# Redesigning a helical minibinder against a *Pseudomonas* zinc-binding protein

A tryptophan in the N-terminal loop is the most distinctive residue of this site: a broad aromatic surface in a neighborhood rich in charge. The target is a zinc-binding protein from *Pseudomonas*, and the binder is a 75-residue helical minibinder. All structures here are computed models, and the binding effects, plausible as they may be, are predictions rather than measurements.

Target: MITAMNTAVWEATEHGVGRLDVVLEGKTLEFEFDSPAMNIVGFEHVATSDEDKAKVAKARELLLKPNALFSIADAANCSATSVKLESPLFGDKDDDHDEHAKGGDADHHEHSEIHGHYKFVCDAPAVLKRLDLSQIFKTFPDTKKLQVQLISPGGQSGAEVIAANPTLKF

Starting design: NEEILEAIRRLYRLMREGKASEEEADLFMKLLKERKKEVKERGEMTREVKREFREYERGYRLYKKLLRFERARQQ

Predicted structure:
């Protein structure tokens, strides 16, 4: 018999609200981050000005540093084995090439999202007792809230995490 | 067609409720892949539709991991 999944797993992202899935399995720690671009770079449109392009480049640089972003405890000795970022803003080839097909409408032609997928191998995963997400809120102040799902051998837990209470137990 | 969409939605609901078997979860993903192919072939893969497929796929991935952990916990 499977325990019913937490309803937070199934909630959509929106302005100010991002999503983070965390899976700890054996020595493998995996993060999947989903957010509207507004929460990360402060706008939703295609970055055409030099100022917007600089914001996108800075955000990408920060998202490529997951140990700091997710405050992964040094004692767990986690090494990244995969870091993948996808967004129309980054010029990535997720699904943007299908925009020549008849889809979308005038109300959505500048909307964008950012997806990050991170894998780590940790020598001492048992020391991972808490997930502290305060650094995400400091780094991306337009992110007000994260819908977090944590899946580990102990089961599933989910929480709405905000800067005032940024910690979740494994 | 509508019958395939109804089956996808029903199986997704079973996964959300923790009631889907592994076979039902795998059927969900099979049907979802077939539907995704059809939508892409018709040129109906808008950004919003892509996001919906991503959400369904995410739910399947998380559910499969929960099933794996449940089996391990019972040993």
């Amino acid at each position: 018999m499977i325990t019913a999944m937490n309803t937070a797993v199934w909630e959509a992202t929106e302005h100010g609200v991002g999503r983070l899935d965390v899976v700890l399995e054996g020595k493998t720690l995996e993060f999947e981050f989903d957010s509207p671009a507004m929460n990360i770079v402060g706008f939703e449109h295609v970055a055409t000005s030099d100022e917007d392009k600089a914001k996108v480049a800075k955000a990408r640089e920060l998202l490529l540093k997951p140990n700091a972003l997710f405050s992964i405890a040094d004692a767990a000795n986690c090494s990244a084995t995969s870091v993948k970022l996808e967004s129309p803003l980054f010029g990535d080839k997720d699904d943007d090439h299908d925009e020549h097909a008849k889809g979308g409408d005038a109300d959505h032609h500048e909307h964008s999202e950012i997806h990050g997928h991170y894998k780590f191998v940790c020598d001492a995963p048992a020391v991972l007792k808490r997930l502290d997400l305060s650094q995400i809120f400091k780094t991306f102040p337009d992110t007000k809230k994260l819908q977090v799902q944590l899946i580990s051998p102990g089961g599933q837990s989910g929480a709405e995490v905000i800067a005032a209470n940024p910690t979740l137990k494994f | 067609n509508e019958e395939i969409l109804e089956a996808i939605r029903r199986l997704y609901r079973l996964m959300r409720e923790g009631k889907a078997s592994e076979e039902e979860a795998d059927l969900f993903m099979k049907l979802l892949k077939e539907r995704k192919k059809e939508v892409k072939e018709r040129g109906e893969m808008t950004r919003e539709v892509k996001r919906e497929f991503r959400e369904y796929e995410r739910g399947y991935r998380l559910y499969k991991k929960l099933l794996r952990f449940e089996r391990a916990r019972q040993q």

The tryptophan is W10 of the target, and the binder's Y12 and R16, on helix 1, both lie against it. Most other contacts come from helix 3. There R51 pairs with the target's E113, E55 with R19, R58 with D21, R61 with E32, K65 with E30 and R68 with E25. Between these charges, L62, L66 and F69 cover I151, while Y63 and L67 reach I2. Each mutant below is compared with the parent, the best design so far, which at first is the starting design.

## R51M/E70R

The R51M/E70R mutant has weaker predicted binding than the parent. In the parent, R51 forms a salt bridge with the target's E113, and E70 lies against I2. Methionine has no charge to offer E113, but the model places neither new side chain reliably, so the contacts cannot divide the loss between the two mutations. The parent stays.

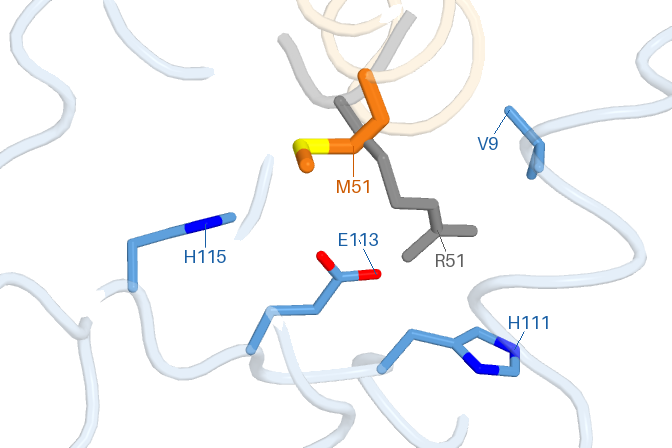
R51M in close-up, with the old side chain gray, the new one orange and the target's V9, H111, E113 and H115 blue. Each close-up shows one of several predicted models, with close polar atoms joined by dashes; a bond that most other predictions lack is treated as absent in the text.

## E17M/R58M

With E17M and R58M together, predicted binding is again weaker. E17 only grazes the target's A4, whereas R58 is busy: its side chain hydrogen-bonds to the backbone of V9, lies along R19 and forms a salt bridge with D21. Uncharged methionine cannot replace that salt bridge, which probably contributes to the loss. The mutant has no dependable modelled pose, and the parent is kept.

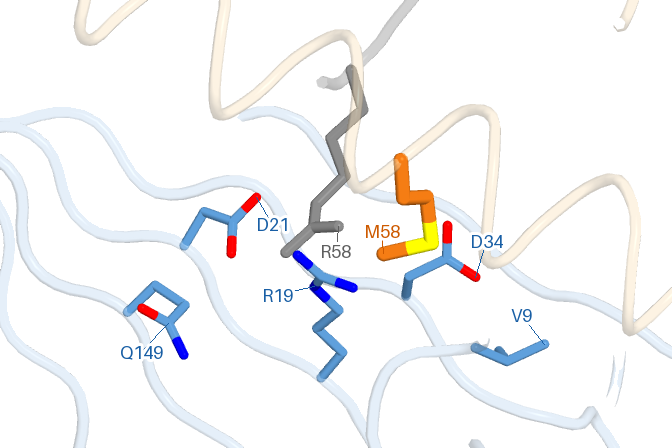
R58M in close-up, with the target's V9, R19, D21, D34 and Q149.

## R51Y/R58K/Q74I

This mutant combines R51Y, R58K and Q74I, and its predicted binding is weaker than the parent's. Tyrosine gives up the charge that R51 presents to E113, while lysine keeps a positive charge near D21. Q74 makes only slight contact with the target's M1. Without a trustworthy pose, the contacts do not explain which mutation matters. The starting design remains the parent.

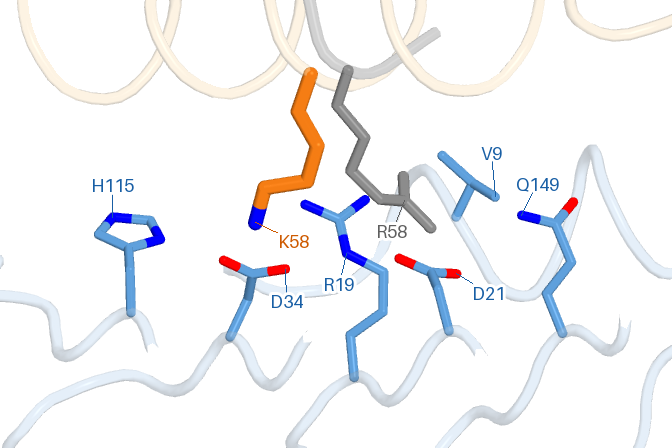
R58K in close-up, with V9, R19, D21, D34, H115 and Q149 of the target.

## R16F/R61K/L62Y

Mutating R16F, R61K and L62Y at once also leaves predicted binding weaker. R16 lies against the target's W10 and shares a backbone hydrogen bond with M5; R61 pairs with E32; L62 covers D21 and I151. Lysine preserves the charge opposite E32, so a simple loss of charge at position 61 is not the answer. The modelled position of the mutant is too uncertain to say more, and the parent is unchanged.

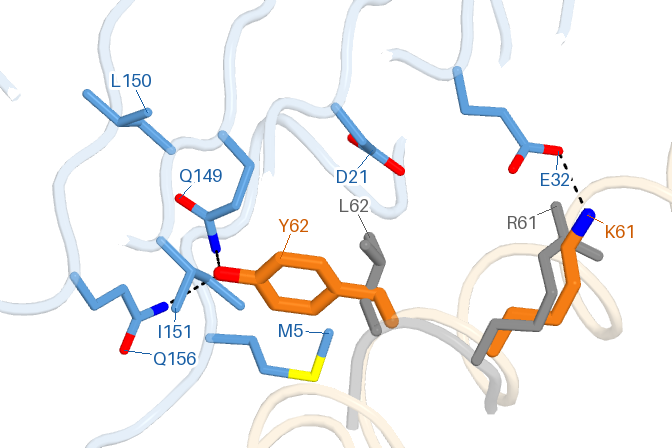
L62Y and R61K in close-up, with the target's M5, D21, E32, Q149, L150, I151 and Q156.

## R54H/F69A

For R54H with F69A, predicted binding is stronger, and this mutant becomes the parent. R54 merely brushes the target's E113 and H115; H54 hydrogen-bonds to D34 and rests against H115. F69 covers E25, I151, S152 and P153, while A69 keeps only light contact with I151 and S152. Elsewhere, R51 gains a hydrogen bond to the backbone of H111, and R16 loses its backbone bond with M5. The new polar contacts may outweigh the lost phenylalanine surface, though the two mutations are not separated.

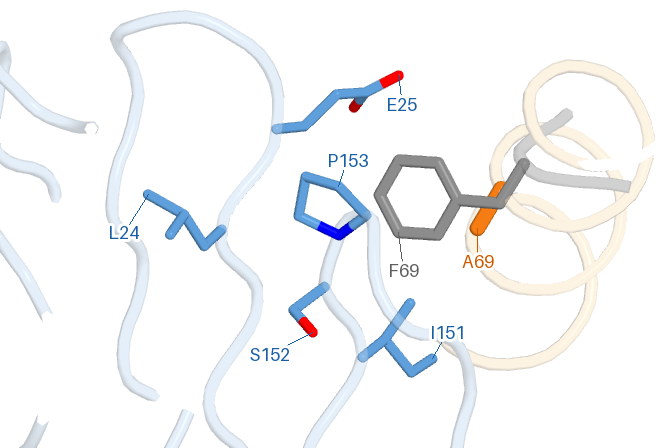
F69A in close-up, with L24, E25, I151, S152 and P153 of the target.

## R61E/L62D

Predicted binding is far weaker once R61E and L62D are introduced into the new parent. R61 pairs with the target's E32, and L62 lies against D21. Both replacements bring a negative charge towards a negative residue, so repulsion is a likely cause. No reliable pose supports a closer reading, and the mutations are not carried forward.

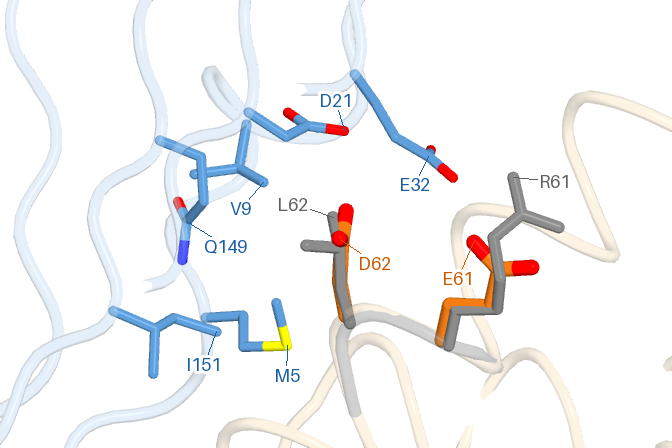
L62D and R61E, laid onto the earlier design's pose, with the target's M5, V9, D21, E32, Q149 and I151.

## E17R/R73N

The pair E17R and R73N gives weaker predicted binding. R17 finds no lasting partner on the target. R73 lightly touches P153, G154 and G155, but the shorter N73 reaches only P153, which may account for part of the loss. The whole pose also shifts, and K50 loses its salt bridge with D94, so the cause stays uncertain. The parent is retained.

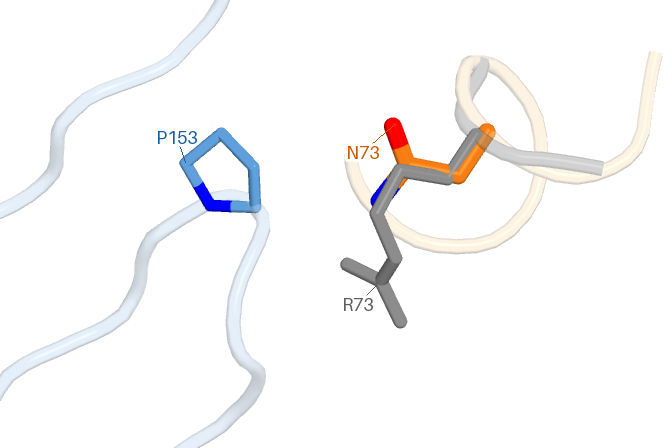
R73N in close-up, with the old binder laid onto the new pose and the target's P153 shown.

## K40I/G43T

Swapping K40 for isoleucine and G43 for threonine leaves predicted binding essentially unchanged. K40 makes slight contact with the target's H97 and D98, and I40 makes none that lasts. At position 43, a faint touch on K102 becomes one on H100. These contacts are marginal to begin with, so there is probably little to lose. The parent does not change.

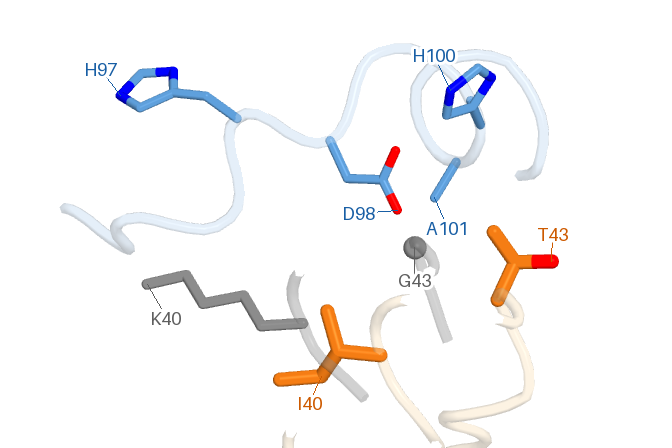
G43T and K40I in close-up, with H97, D98, H100 and A101 of the target.

## Y12F/R51L

Y12F combined with R51L makes no real difference to predicted binding. F12 still lies against the target's W10, as expected of a side chain that keeps its aromatic ring. L51 stays in contact with E113 but loses both the salt bridge and the hydrogen bond to the backbone of H111. The pose shifts, R47 moves from P88 to H111, and K50 releases D94. Losing the charge at position 51 is therefore not always costly in the model. The parent stands.

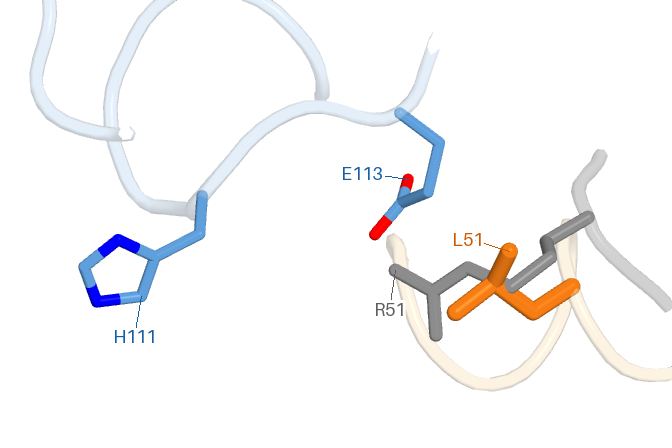
R51L in close-up, with the target's H111 and E113.

## R16V/H54N

With R16V and H54N, predicted binding becomes far weaker. R16 rests against the target's W10, and H54 bonds to D34 while lying against H115. Valine is shorter and uncharged, and asparagine lacks the histidine ring; the smaller surfaces may matter. The pose is unreliable, however, and the two effects cannot be separated. The parent is kept.

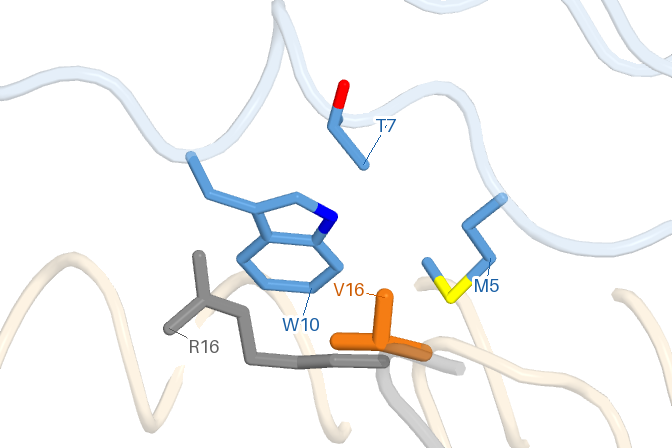
R16V in close-up, with the target's M5, T7 and W10.

## R13E/H54R/K65Y

The triple mutant R13E/H54R/K65Y matches the parent in predicted binding. Position 13 has no steady contact with the target before or after. R54 exchanges the hydrogen bond to D34 for a salt bridge with E113 and still rests against H115. K65 pairs with E30 and lies against V23; Y65 hydrogen-bonds to E30 and spreads over V23, E25 and I151. The tyrosine's larger surface may compensate for the lost charge. The parent remains in place.

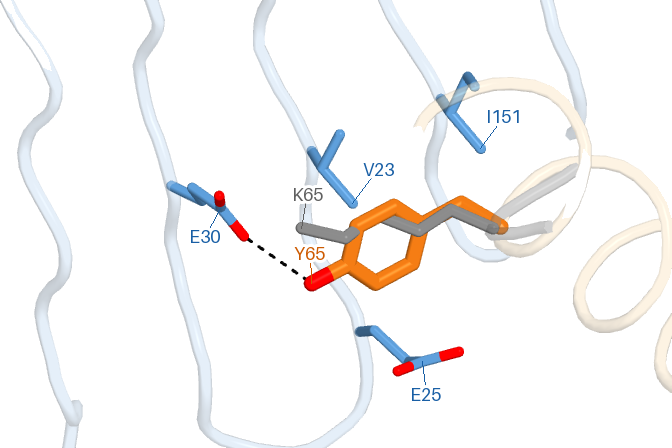
K65Y in close-up, in the mutant that also carries R13E and H54R, with V23, E25, E30 and I151 of the target.

## H54R/K65Y

Here H54R and K65Y appear without R13E, and predicted binding is once more level with the parent. Y65 makes the same contacts as before, while R54 now hydrogen-bonds to the target's H115 instead of pairing with E113. The comparison suggests that R13E has no visible effect in this setting, in keeping with its lack of contact. Neither mutation is carried forward.

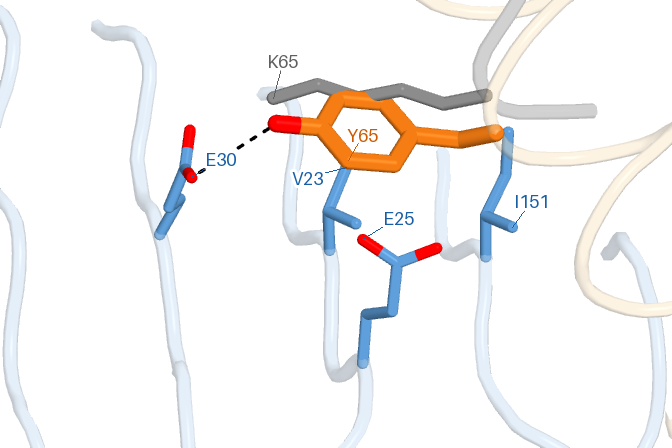
K65Y in close-up, in the mutant that also carries H54R, with the target's V23, E25, E30 and I151.

## H54M/R61L/L62I

Combining H54M, R61L and L62I makes predicted binding far weaker. The parent's H54 bonds to the target's D34, R61 pairs with E32, and L62 lies against D21. L62I is a mild change in size and character, but leucine at position 61 has no charge for E32, a likely part of the loss. With no dependable pose, the share of each mutation is unknown, and the parent stays.

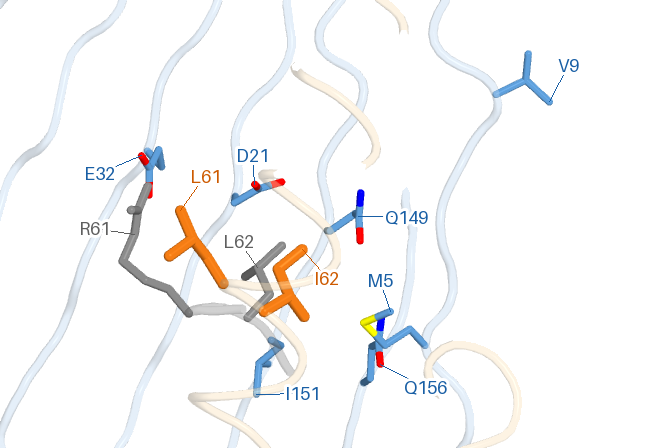
L62I and R61L in close-up, with M5, V9, D21, E32, Q149, I151 and Q156 of the target.

## R51K/R58Q/L62Y

R51K, R58Q and L62Y together give predicted binding about equal to the parent's. K51 leaves E113 and only grazes the target's A12 and T13. Q58 stays along R19 but loses the salt bridge with D21 and the bond to the backbone of V9. Y62, by contrast, covers M5, V9, D21, Q149 and I151 and hydrogen-bonds to Q156. Its larger surface may offset the losses nearby, although the pose also shifts. The parent is not replaced.

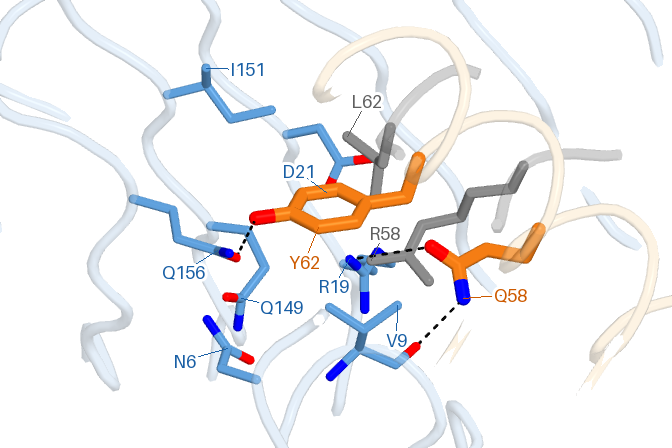
L62Y and R58Q in close-up, with the target's N6, V9, R19, D21, Q149, I151 and Q156.

## M29N/E48A/K65Y

Predicted binding is stronger with M29N, E48A and K65Y, and this mutant becomes the parent. Positions 29 and 48 have no steady contact with the target, before or after. Y65 replaces the salt bridge to E30 with a hydrogen bond and adds contact with E25 and I151 to that with V23. This wider aromatic surface may help, but K65Y gave no gain alongside H54R, so it cannot take sole credit. R73 also settles against P153.

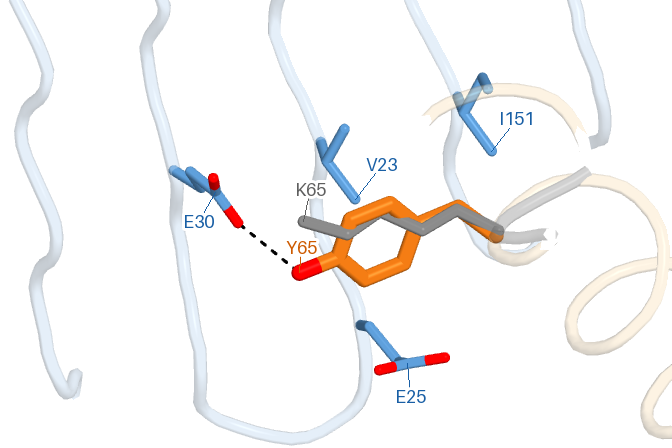
K65Y in close-up, in the mutant that also carries M29N and E48A, with V23, E25, E30 and I151 of the target.

## R16D/L66A

R16D with L66A yields stronger predicted binding, and both mutations are carried forward. R16 lies against the target's W10; the D16 side chain instead hydrogen-bonds to the backbone of T7. L66 covers I2 and M5, whereas A66 only skims I151 and Q156. Y12 leaves W10, R58 loses its contacts with V9, and M45 gains one with D96. The new bond at T7 may help, but the contacts do not show why giving up so much surface is tolerated.

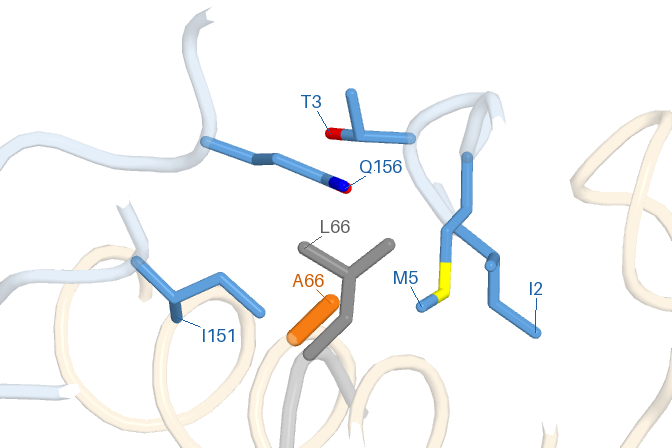
L66A in close-up, with the target's I2, T3, M5, I151 and Q156.

## The final design

The last parent is the best design overall. It differs from the start by R16D, M29N, E48A, R54H, K65Y, L66A and F69A, and its predicted binding is far stronger.

Final design: NEEILEAIRRLYRLMDEGKASEEEADLFNKLLKERKKEVKERGEMTRAVKREFHEYERGYRLYKYALRAERARQQ

Its modelled interface is confident. K36, K40 and K50 pair with acidic residues of the target's D94–D98 loop, R47 pairs with E110, and R61 reaches both E30 and E32.

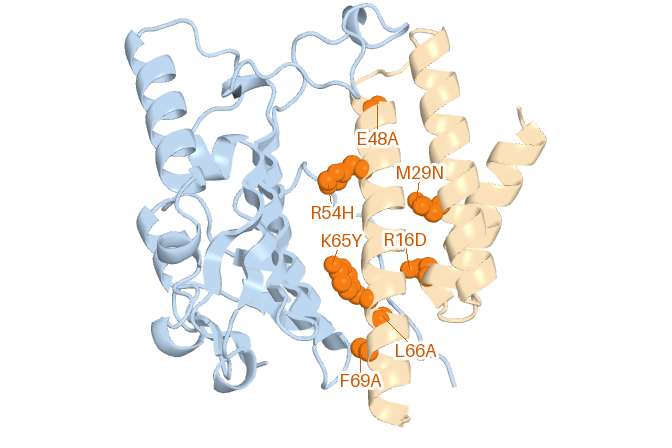
The whole final complex, with the target pale blue, the binder pale orange and the side chains that differ from the start as orange spheres.

## What this target wants from a binder

The predictions favor a positively charged helix 3 against the target's acidic strands. Position 61 is the clearest case: glutamate and leucine there accompany large losses, and even lysine appears in a weaker mutant, so arginine is the safest choice, though it was never varied alone. Arginine at position 58 suits D21, but glutamine is tolerated when Y62 is present. Position 51 is more forgiving, since leucine and lysine both occur in mutants that hold level.

Position 54 favors histidine, which can reach D34 and H115; arginine is accepted, while asparagine and methionine appear only in much weaker combinations. Tyrosine suits position 65, where it meets E30 and I151 together. Leucine at position 62 is a sound default, and aspartate facing D21 is best avoided. Small residues at positions 66 and 69 are compatible with the strongest predictions, so filling every gap with bulk is unnecessary. At position 16, aspartate near T7 is favored over phenylalanine or valine, with the caveat that each came with other mutations. Lysines facing the D94–D98 loop are a reasonable feature to keep, although K40I, tested with G43T in an earlier parent, cost nothing visible.